# Fitting an Antibody to a Greasy Groove with Charged Edges: A Worked Example

The target is a SpoIIAA-like protein from *Aquimarina*, and the binder is an antibody Fv with a heavy chain (HC) and a light chain (LC). The structures and the effects on binding described here were all computed by a prediction model; none was measured in a laboratory.

Target sequence: MPYKINETLLSKHDIGIGSFYFYNNLLISEINEGVTMSVDNTKELYKLIDKYYGKSTPFVYIANRIHSYSFEPTGHYDFEKTFPNAKALAVVVYDKINTRAAEFEKVFVGPPMAIFNNVDKAIDWIQQYIPKD

Starting binder sequence: VH: DVQLQESGPSLVKPSQTLSLTCSVTGDSVTSDAWSWIRKFPGNRLEYMGYVTRYGKISYNPSLKSRISITRDTSKNQYYLDLNSVTTEDTATYYCANIIRDYWGQGTLVTVSA VL: DIVLTQSPATLSVTPGNSVSLSCRASQSDGALLHWYQQKSHESPRLLIKYVSESVSGIPSRFSGSGSGTDFTLSINSVETEDFGMYFCQQTLVTPLTFGGGTKLEIK

Modelled complex:
Amino acid sequence: MPYKINETLLSKHDIGIGSFYFYNNLLISEINEGVTMSVDNTKELYKLIDKYYGKSTPFVYIANRIHSYSFEPTGHYDFEKTFPNAKALAVVVYDKINTRAAEFEKVFVGPPMAIFNNVDKAIDWIQQYIPKD
Amino acid sequence: DVQLQESGPSLVKPSQTLSLTCSVTGDSVTSDAWSWIRKFPGNRLEYMGYVTRYGKISYNPSLKSRISITRDTSKNQYYLDLNSVTTEDTATYYCANIIRDYWGQGTLVTVSA
Amino acid sequence: DIVLTQSPATLSVTPGNSVSLSCRASQSDGALLHWYQQKSHESPRLLIKYVSESVSGIPSRFSGSGSGTDFTLSINSVETEDFGMYFCQQTLVTPLTFGGGTKLEIK
């Protein structure tokens, strides 16, 4: 419960690749140290996202990268095709190398994306992309 | 399956503009980030620039204001214009996606009087 | 810019022997380092991504290793089809850069 968000936490899921905090229209991820993300080990995450948001409920995503992990940046193409209802991405990084890697990652991201060094700033920024109905 | 093919002149005179077309099949030009890369005599590779899925452009600073990359979504093509060429621009030019292993065949462009 | 320095520039080898190709980065590239092969009259082909990750369809005799600024492409039991140019590439920062290449040729 470390996040100060003006929404009710629906659920926290600890799965093999990390911890995922689901709010009404916001997902926050904390991927575990040393994970290499793959089709196989993200299947459960995709099922959870589908459970809470489906393909049509708008949501935004914060990747809180408190640990180092690897993924193919073209994985954004598949994610966005699967969840066209994902409306924005904030990436929170804590060192210069990962900050630079996230800047290049933007090449692969279609929705609005921004990079922060502080999760509270990411939460503040991403609110503008959450629908207000 | 994605395929890329370069087209354009093989000979350009100094001070003219080198213009190339990349035709993309098997994917939309709006579905990936697409780049121009050239290989000089002596086998040095240089990224020239790219266009993102939303049409944002990034250029290698070494090419300064000489380079222009554009795209035409209706023809599923993207383009390279390199202004004010010199003999040092003689190279094999490739279109490619940025990180995935899709490359055109390459086209040799010679800049000579 | 991150400068990638490959050595040696040319490597002569008898088929069947094993070789290692070096790539050194001017600063850490965050393990965003990839290897390409280019044979004469062909387009580059991705061999290894992210330092050591195998690519589908690439023979297992190709492997990568390294960390920080020092990276190695290894070819166990070189075959005649392996002769050509080898390039490392970094994708950490723009402009994206390639090494100067190593030519692998028959001894």

Residues are numbered sequentially along each chain.

The site poses a mixed chemical problem. Its helices present nonpolar and aromatic side chains, among them Ile97, Ala101, Phe104, Val107 and Phe108, which call for nonpolar partners. Around them sit charged groups, Glu72, Glu80 and Arg100, which are costly to bury without a polar or oppositely charged partner. A loop at Val109, Gly110 and Pro111 offers little side-chain chemistry beyond its backbone. In the starting model, LC Leu92 packed on Ile97 and Ala101, LC Val93 on Arg100, and LC Thr94 and LC Leu96 on Phe104, while LC Tyr50 lay against Glu72. From the heavy chain, Thr52 met Val107, Arg53 met Tyr77 and Tyr54 met Gly110. Each trial below changed the best design so far, the incumbent.

**Trials**

1. The first trial made LC Leu92 to Gly, in CDR-L3. The variant looked like a much worse binder than the incumbent, by prediction, and the incumbent stayed. Leu92 had packed on the target's Ile97 and Ala101. The model could not place the variant with confidence, so its contacts cannot be read. Glycine has no side chain to cover these two nonpolar residues, which probably accounts for the loss.

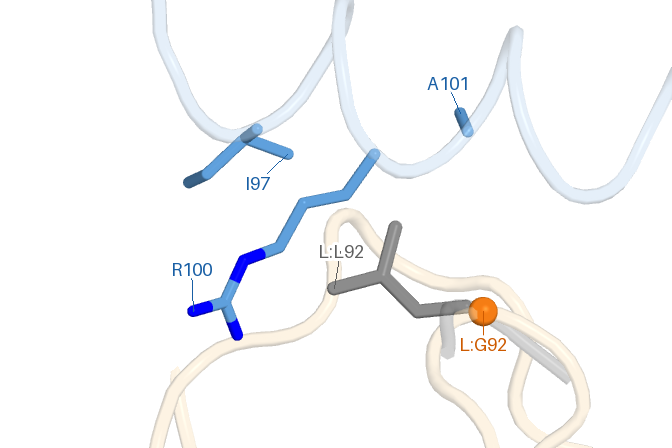
LC Leu92 to Gly, laid onto the earlier design's pose, near target Ile97, Arg100 and Ala101; the old side chain is gray, the new one orange and the target's residues blue. Dashes in these pictures mark polar contacts in a single prediction; the discussion ignores those that don't recur across predictions.

2. The second trial made HC Asp32 to Ile, in CDR-H1. Summed up in a word, the predicted result was "worse", and the change was dropped. Asp32 had made only slight contact with the target's Tyr77, and the variant gave no pose firm enough to interpret. Isoleucine is nonpolar and cannot hydrogen-bond through its side chain, which may matter beside a tyrosine hydroxyl, though so light a contact explains little by itself.

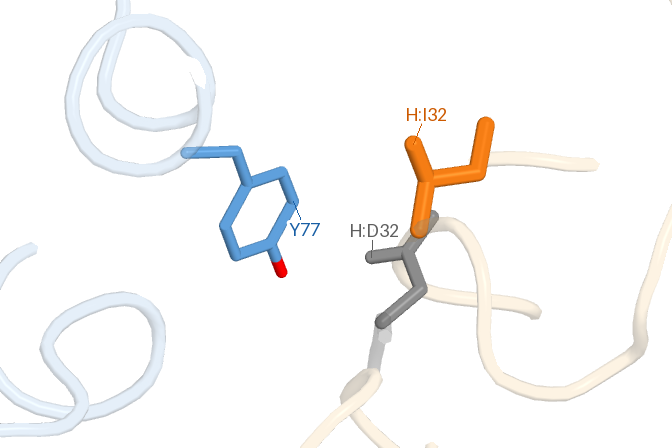
HC Asp32 to Ile, shown with target Tyr77.

3. The third trial made HC Thr52 to Asn, in CDR-H2. In silico, the variant's affinity improved over the incumbent's, and it became the new incumbent. Thr52 had packed on the target's Val107; the Asn52 side chain instead hydrogen-bonded to the backbone of Val107. Elsewhere, HC Ile98 gained packing on Phe108. The polar amide of asparagine suits an exposed backbone, a likely reason for the gain.

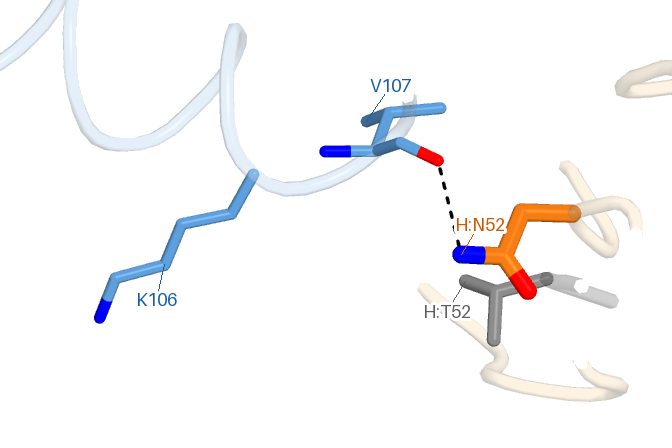
HC Thr52 to Asn, shown with target Lys106 and Val107.

4. The fourth trial made LC Gly30 to Asn, in CDR-L1. Against the incumbent, this change was predicted to lose on binding by a wide margin, so it was not kept. Gly30 had only grazed the target's Ser70, and the variant's pose was too uncertain to show what Asn30 would do. The contacts do not explain so large a drop.

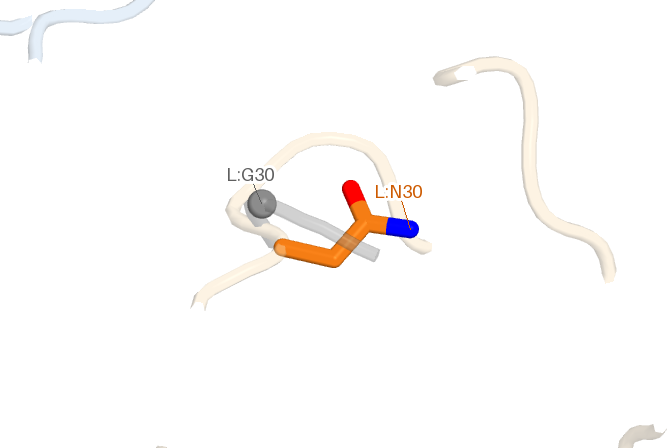
LC Gly30 to Asn, with no target residue close enough to be drawn.

5. The fifth trial paired HC Asp32 to Trp with LC Leu92 to Phe. With both made, recognition of the target was predicted to deteriorate badly, and the incumbent stood. Asp32 had hydrogen-bonded to the target's Tyr77; Trp32 packed on Thr74 and Tyr77 instead. Phe92 kept the packing on Ile97 and Ala101 and added Ser70. LC Asp1 also gained a salt bridge with Arg100, but LC Glu53 came close to Glu72, which has the same charge. That repulsion may have contributed, yet the added packing makes the size of the loss hard to explain, and the two changes cannot be separated.

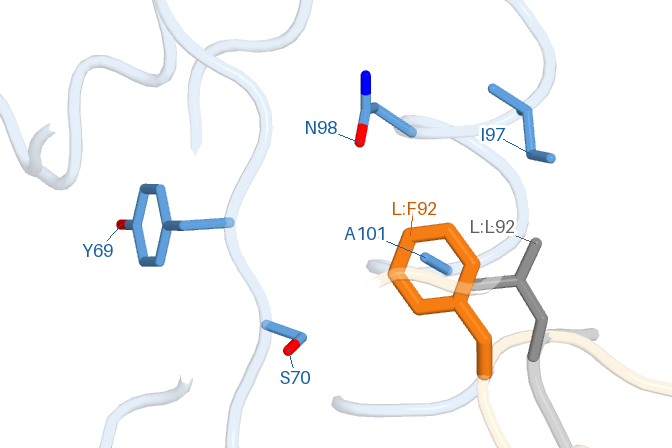
LC Leu92 to Phe, shown with target Tyr69, Ser70, Ile97, Asn98 and Ala101.

6. The sixth trial paired HC Tyr50 to Pro with HC Arg53 to Met, both in CDR-H2. The double variant looked like a far worse binder than the incumbent, by prediction, and was set aside. Tyr50 had packed on the target's Val107, while Arg53 had packed on Tyr77 and formed a salt bridge with Glu80. No dependable pose emerged for the variant. Methionine carries no charge to pair with Glu80, which is a plausible part of the loss, but proline at position 50 may share the blame.

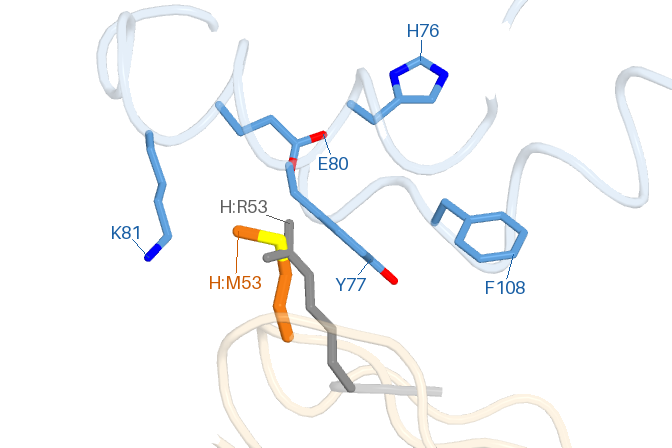
HC Arg53 to Met, shown with target His76, Tyr77, Glu80, Lys81 and Phe108.

7. The seventh trial paired LC Glu53 to Lys with LC Val93 to Glu. In a word, the pair was predicted to be "better", and both changes were carried forward. Glu53 had held no lasting contact, and Lys53 only brushed the target's Thr36. Val93 had packed on Arg100 and Ala101; Glu93 made a salt bridge with Arg100. LC Lys49 also gained a salt bridge with Glu72, whereas LC Gln27 lost its packing on Ile97 and the LC Thr94 backbone lost a hydrogen bond to Arg100. Better-matched charges probably helped, though neither change was tested alone.

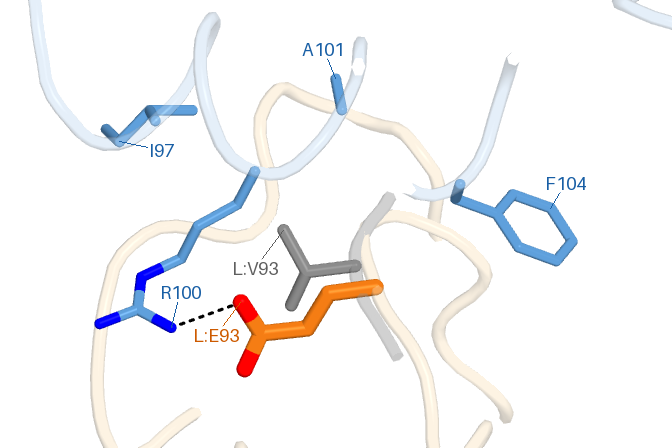
LC Val93 to Glu, shown with target Ile97, Arg100, Ala101 and Phe104.

8. The eighth trial paired HC Arg100 to Lys with LC Gln27 to Tyr. In silico, the variant's affinity declined relative to the incumbent's, so neither change was adopted. HC Arg100 had packed on the target's Thr74, and Lys100 held no lasting contact. Tyr27 packed on the target's Arg100, which Gln27 had scarcely met, and LC Thr91 gained packing on Phe104. HC Asp32, however, lost its packing on Tyr77. Contacts were both won and lost, so they do not settle which change did the harm.

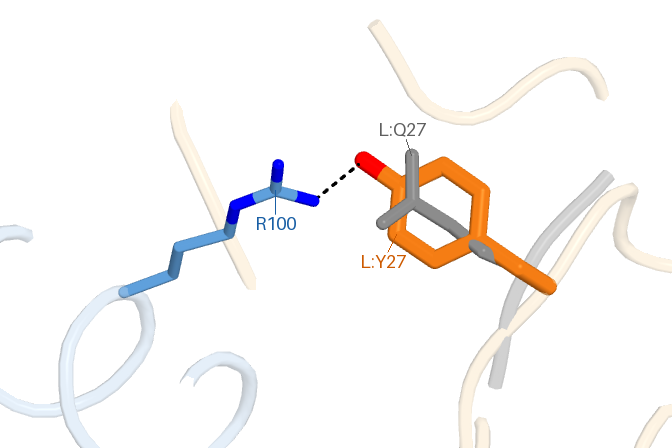
LC Gln27 to Tyr, shown with target Arg100.

9. The ninth trial made HC Ile98 to Pro, in CDR-H3. Against the incumbent, this change was predicted to lose heavily on binding, and the incumbent stayed. Ile98 had packed on the target's Phe104 and Phe108, and the variant could not be modelled reliably. Proline is nonpolar too, so lost greasiness is a poor explanation; its rigid ring, which restricts the backbone, is a likelier one.

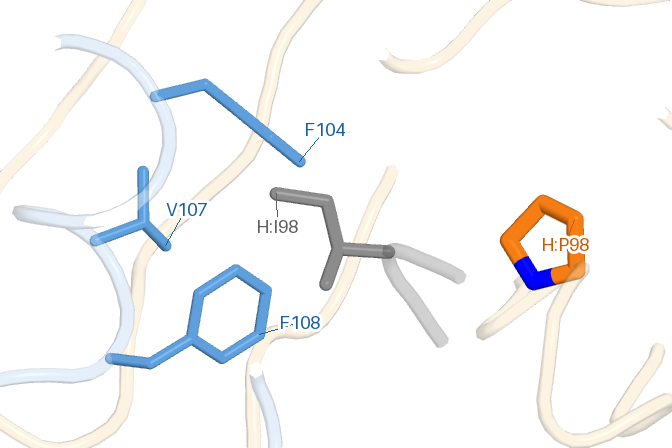
HC Ile98 to Pro, laid onto the earlier design's pose, near target Phe104, Val107 and Phe108.

10. The tenth trial paired HC Tyr54 to Gly with LC Ser28 to Lys. With both made, recognition of the target was predicted to deteriorate, and the changes were discarded. The Tyr54 side chain had hydrogen-bonded to Glu80 and to the backbone of Gly110, and had packed on Val109 and Gly110. Gly54 held nothing steady. LC residue 28 made only faint contact with Ile97 before and after. HC Arg53 gained a salt bridge with Glu80, but LC Thr94 lost its packing on Phe104. The missing side chain at HC 54 is the likelier cause, though the pairing leaves this unproven.

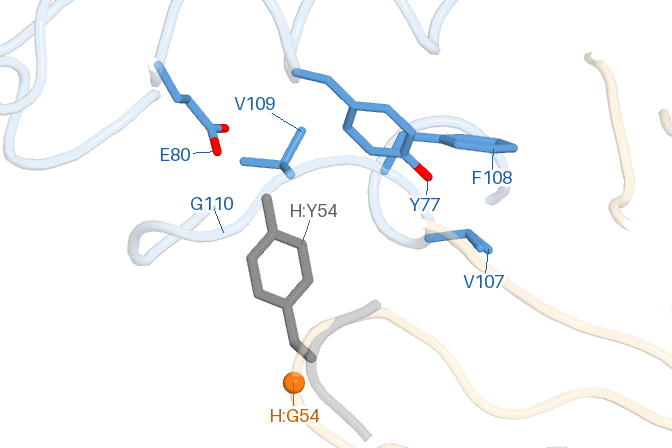
HC Tyr54 to Gly, shown with target Tyr77, Glu80, Val107, Phe108, Val109 and Gly110.

11. The eleventh trial paired HC Ser31 to Val with LC Lys53 to His. The variant looked like a much worse binder than the incumbent, by prediction, and was not retained. Both original residues had touched the target only lightly, Ser31 at Tyr77 and Lys53 at Thr36. The variant's pose was unreliable, and such thin contacts do not explain so severe a result.

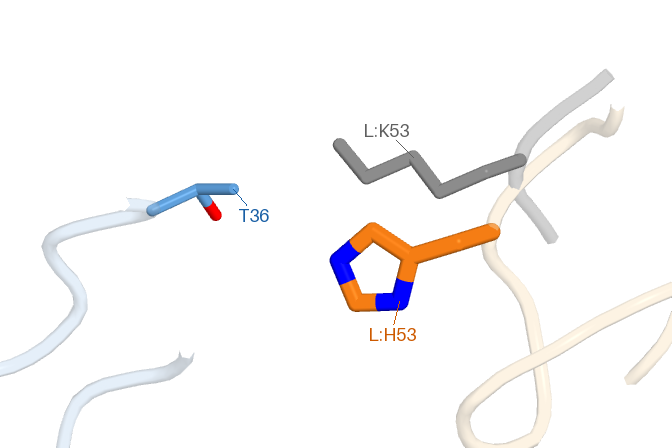
LC Lys53 to His, shown with target Thr36.

12. The twelfth trial paired HC Ala33 to Gly with HC Tyr54 to Asn. In a word, the prediction was "worse", and by a large margin; the incumbent was unchanged. Ala33 had lightly met the target's Tyr77 and Val107, while Tyr54 had its hydrogen bonds to Glu80 and the Gly110 backbone and its packing on Val109 and Gly110. The variant settled into no trustworthy pose. Asparagine is polar but much smaller than tyrosine, so it may cover this loop less well, although the Ala33 change could also have contributed.

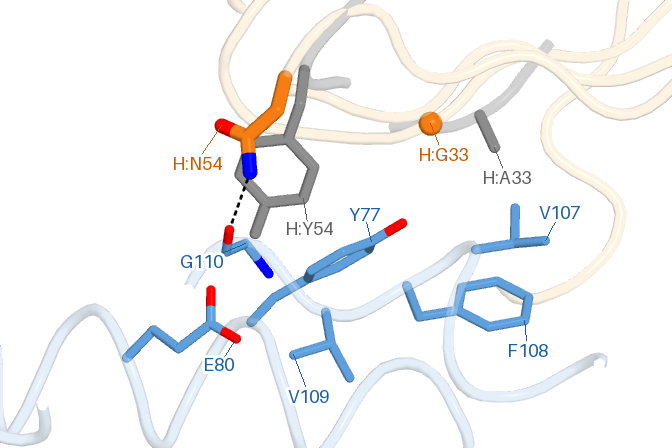
HC Tyr54 to Asn and HC Ala33 to Gly, shown with target Tyr77, Glu80, Val107, Phe108, Val109 and Gly110.

13. The thirteenth trial paired HC Asn52 to Gly with HC Tyr54 to Phe. In silico, the variant's affinity declined sharply relative to the incumbent's, and both changes were rejected. Asn52 had hydrogen-bonded through its side chain to the Val107 backbone, and Tyr54 had bonded to Glu80 and the Gly110 backbone. Neither glycine nor phenylalanine has a side chain able to make such bonds, a probable reason for the loss. The variant's own contacts were too uncertain to read, and the shares of the two changes are unknown.

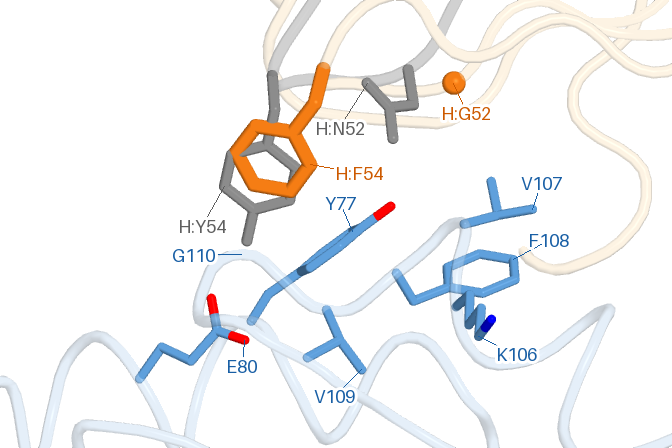
HC Tyr54 to Phe and HC Asn52 to Gly, shown with target Tyr77, Glu80, Lys106, Val107, Phe108, Val109 and Gly110.

14. The fourteenth trial made LC Leu96 to Thr, in CDR-L3. Against the incumbent, this change was predicted to lose on binding by a wide margin, and Leu96 was kept. Leu96 had packed on the target's Phe104, and no clear pose replaced that arrangement. Threonine is smaller and more polar than leucine, so it probably suits an aromatic ring less well.

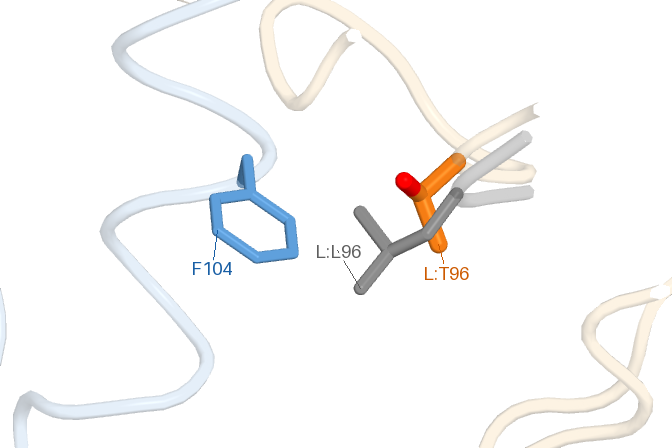
LC Leu96 to Thr, shown with target Phe104.

15. The fifteenth trial paired LC Tyr50 to Leu with LC Leu96 to Arg. With both made, recognition of the target was predicted to deteriorate greatly, and the incumbent held its place. Tyr50 had packed on the target's Glu72 and Leu96 on Phe104; the variant could not be placed with any assurance. Putting a charged arginine where a nonpolar residue had met Phe104 is a likely cost, but the change at Tyr50 may have added to it.

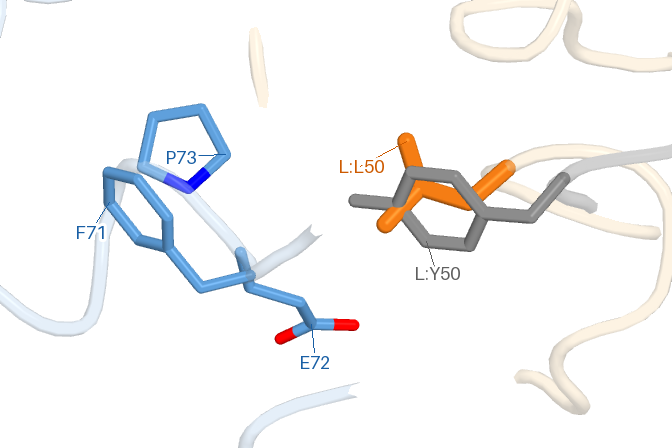
LC Tyr50 to Leu, shown with target Phe71, Glu72 and Pro73.

16. The sixteenth trial paired LC Leu32 to Ser with LC Glu93 to Val. The variant looked like a better binder than the incumbent, by prediction, and became the new incumbent. Residue 32 had no lasting target contact before or after. Glu93 had made a salt bridge with Arg100; Val93 packed on Ile97, Arg100 and Ala101. HC Arg53 gained a salt bridge with Glu80 and a side-chain hydrogen bond to the Phe108 backbone, and the LC Thr94 backbone regained its bond to Arg100. In exchange, HC Tyr54 lost its hydrogen bonds and its packing on Val109. Valine's nonpolar side chain suits Ile97 and Ala101, which may have helped, but the pair was not separated.

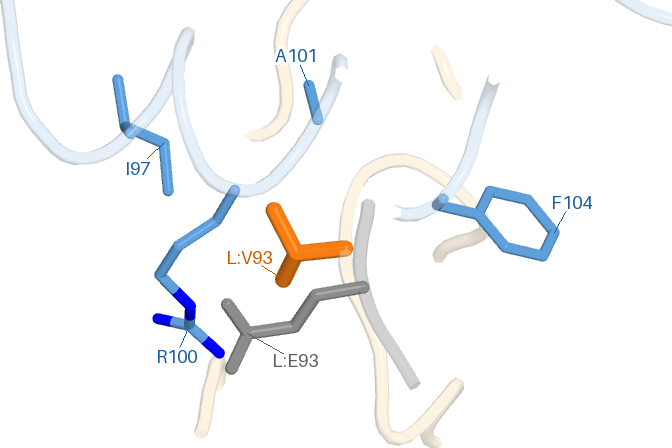
LC Glu93 to Val, shown with target Ile97, Arg100, Ala101 and Phe104.

17. The seventeenth trial paired HC Tyr54 to Lys with LC Gly30 to Asn. In a word, the pair was predicted to be "better", and both changes were accepted. Tyr54 had been left with only its packing on the target's Gly110. Lys54 kept that packing, and its side chain hydrogen-bonded to the backbone of Val109 and Gly110. Gly30 had barely met Ser70, and Asn30 had no lasting contact. The new polar bonds at HC 54 are the likeliest source of the gain, though the contribution of Asn30 is unknown.

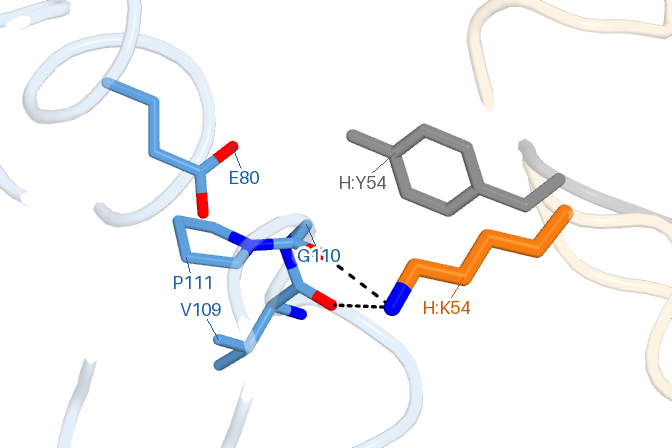
HC Tyr54 to Lys, shown with target Glu80, Val109, Gly110 and Pro111.

**The final design**

The product of the seventeenth trial was the best design overall, and it was predicted to bind far better than the starting one. It carried HC Asn52 and Lys54, and LC Asn30, Ser32 and Lys53; LC 93 had returned to its original valine.

Final binder sequence: VH: DVQLQESGPSLVKPSQTLSLTCSVTGDSVTSDAWSWIRKFPGNRLEYMGYVNRKGKISYNPSLKSRISITRDTSKNQYYLDLNSVTTEDTATYYCANIIRDYWGQGTLVTVSA VL: DIVLTQSPATLSVTPGNSVSLSCRASQSDNASLHWYQQKSHESPRLLIKYVSKSVSGIPSRFSGSGSGTDFTLSINSVETEDFGMYFCQQTLVTPLTFGGGTKLEIK

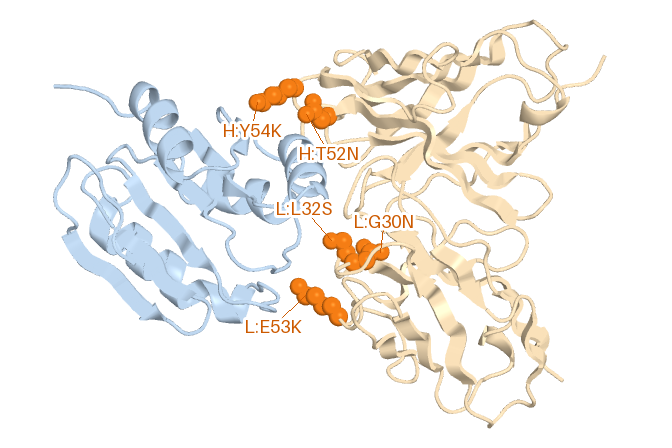
The whole final complex, with the target in pale blue, the binder in pale orange and the side chains that differ from the start as orange spheres.

**What this target wants from a binder**

The predictions favor a nonpolar core. LC Leu92 against Ile97 and Ala101, LC Leu96 against Phe104, and HC Ile98 against Phe104 and Phe108 each gave a large predicted loss when changed alone, to Gly, Thr and Pro respectively. Simply enlarging the side chain is no safe route, since Phe at LC 92 also fared badly, though alongside a second change.

Around that core, the predictions favor polar side chains that reach the target's backbone. HC Asn52, at Val107, was the one helpful change tested alone. At HC 54, Lys was part of a winning pair, whereas Gly, Asn and Phe each appeared in losing pairs, so a long side chain with a polar end seems the best choice there.

Charge should be matched. HC Arg53 suits Glu80, and in the final model LC Lys49 and LC Lys53 both form salt bridges with Glu72. HC Asp32 is best left alone beside Tyr77: Ile was worse by itself, and Trp was worse in a pair. LC 93 is more forgiving, as Glu and Val each arrived in a winning pair.

Some doubt remains. LC Asn30 looked very poor alone in an earlier incumbent yet sat in the final winning pair, so its value may depend on its surroundings. The predictions advise against removing core side chains, placing proline at HC 98, or setting a charge against Phe104.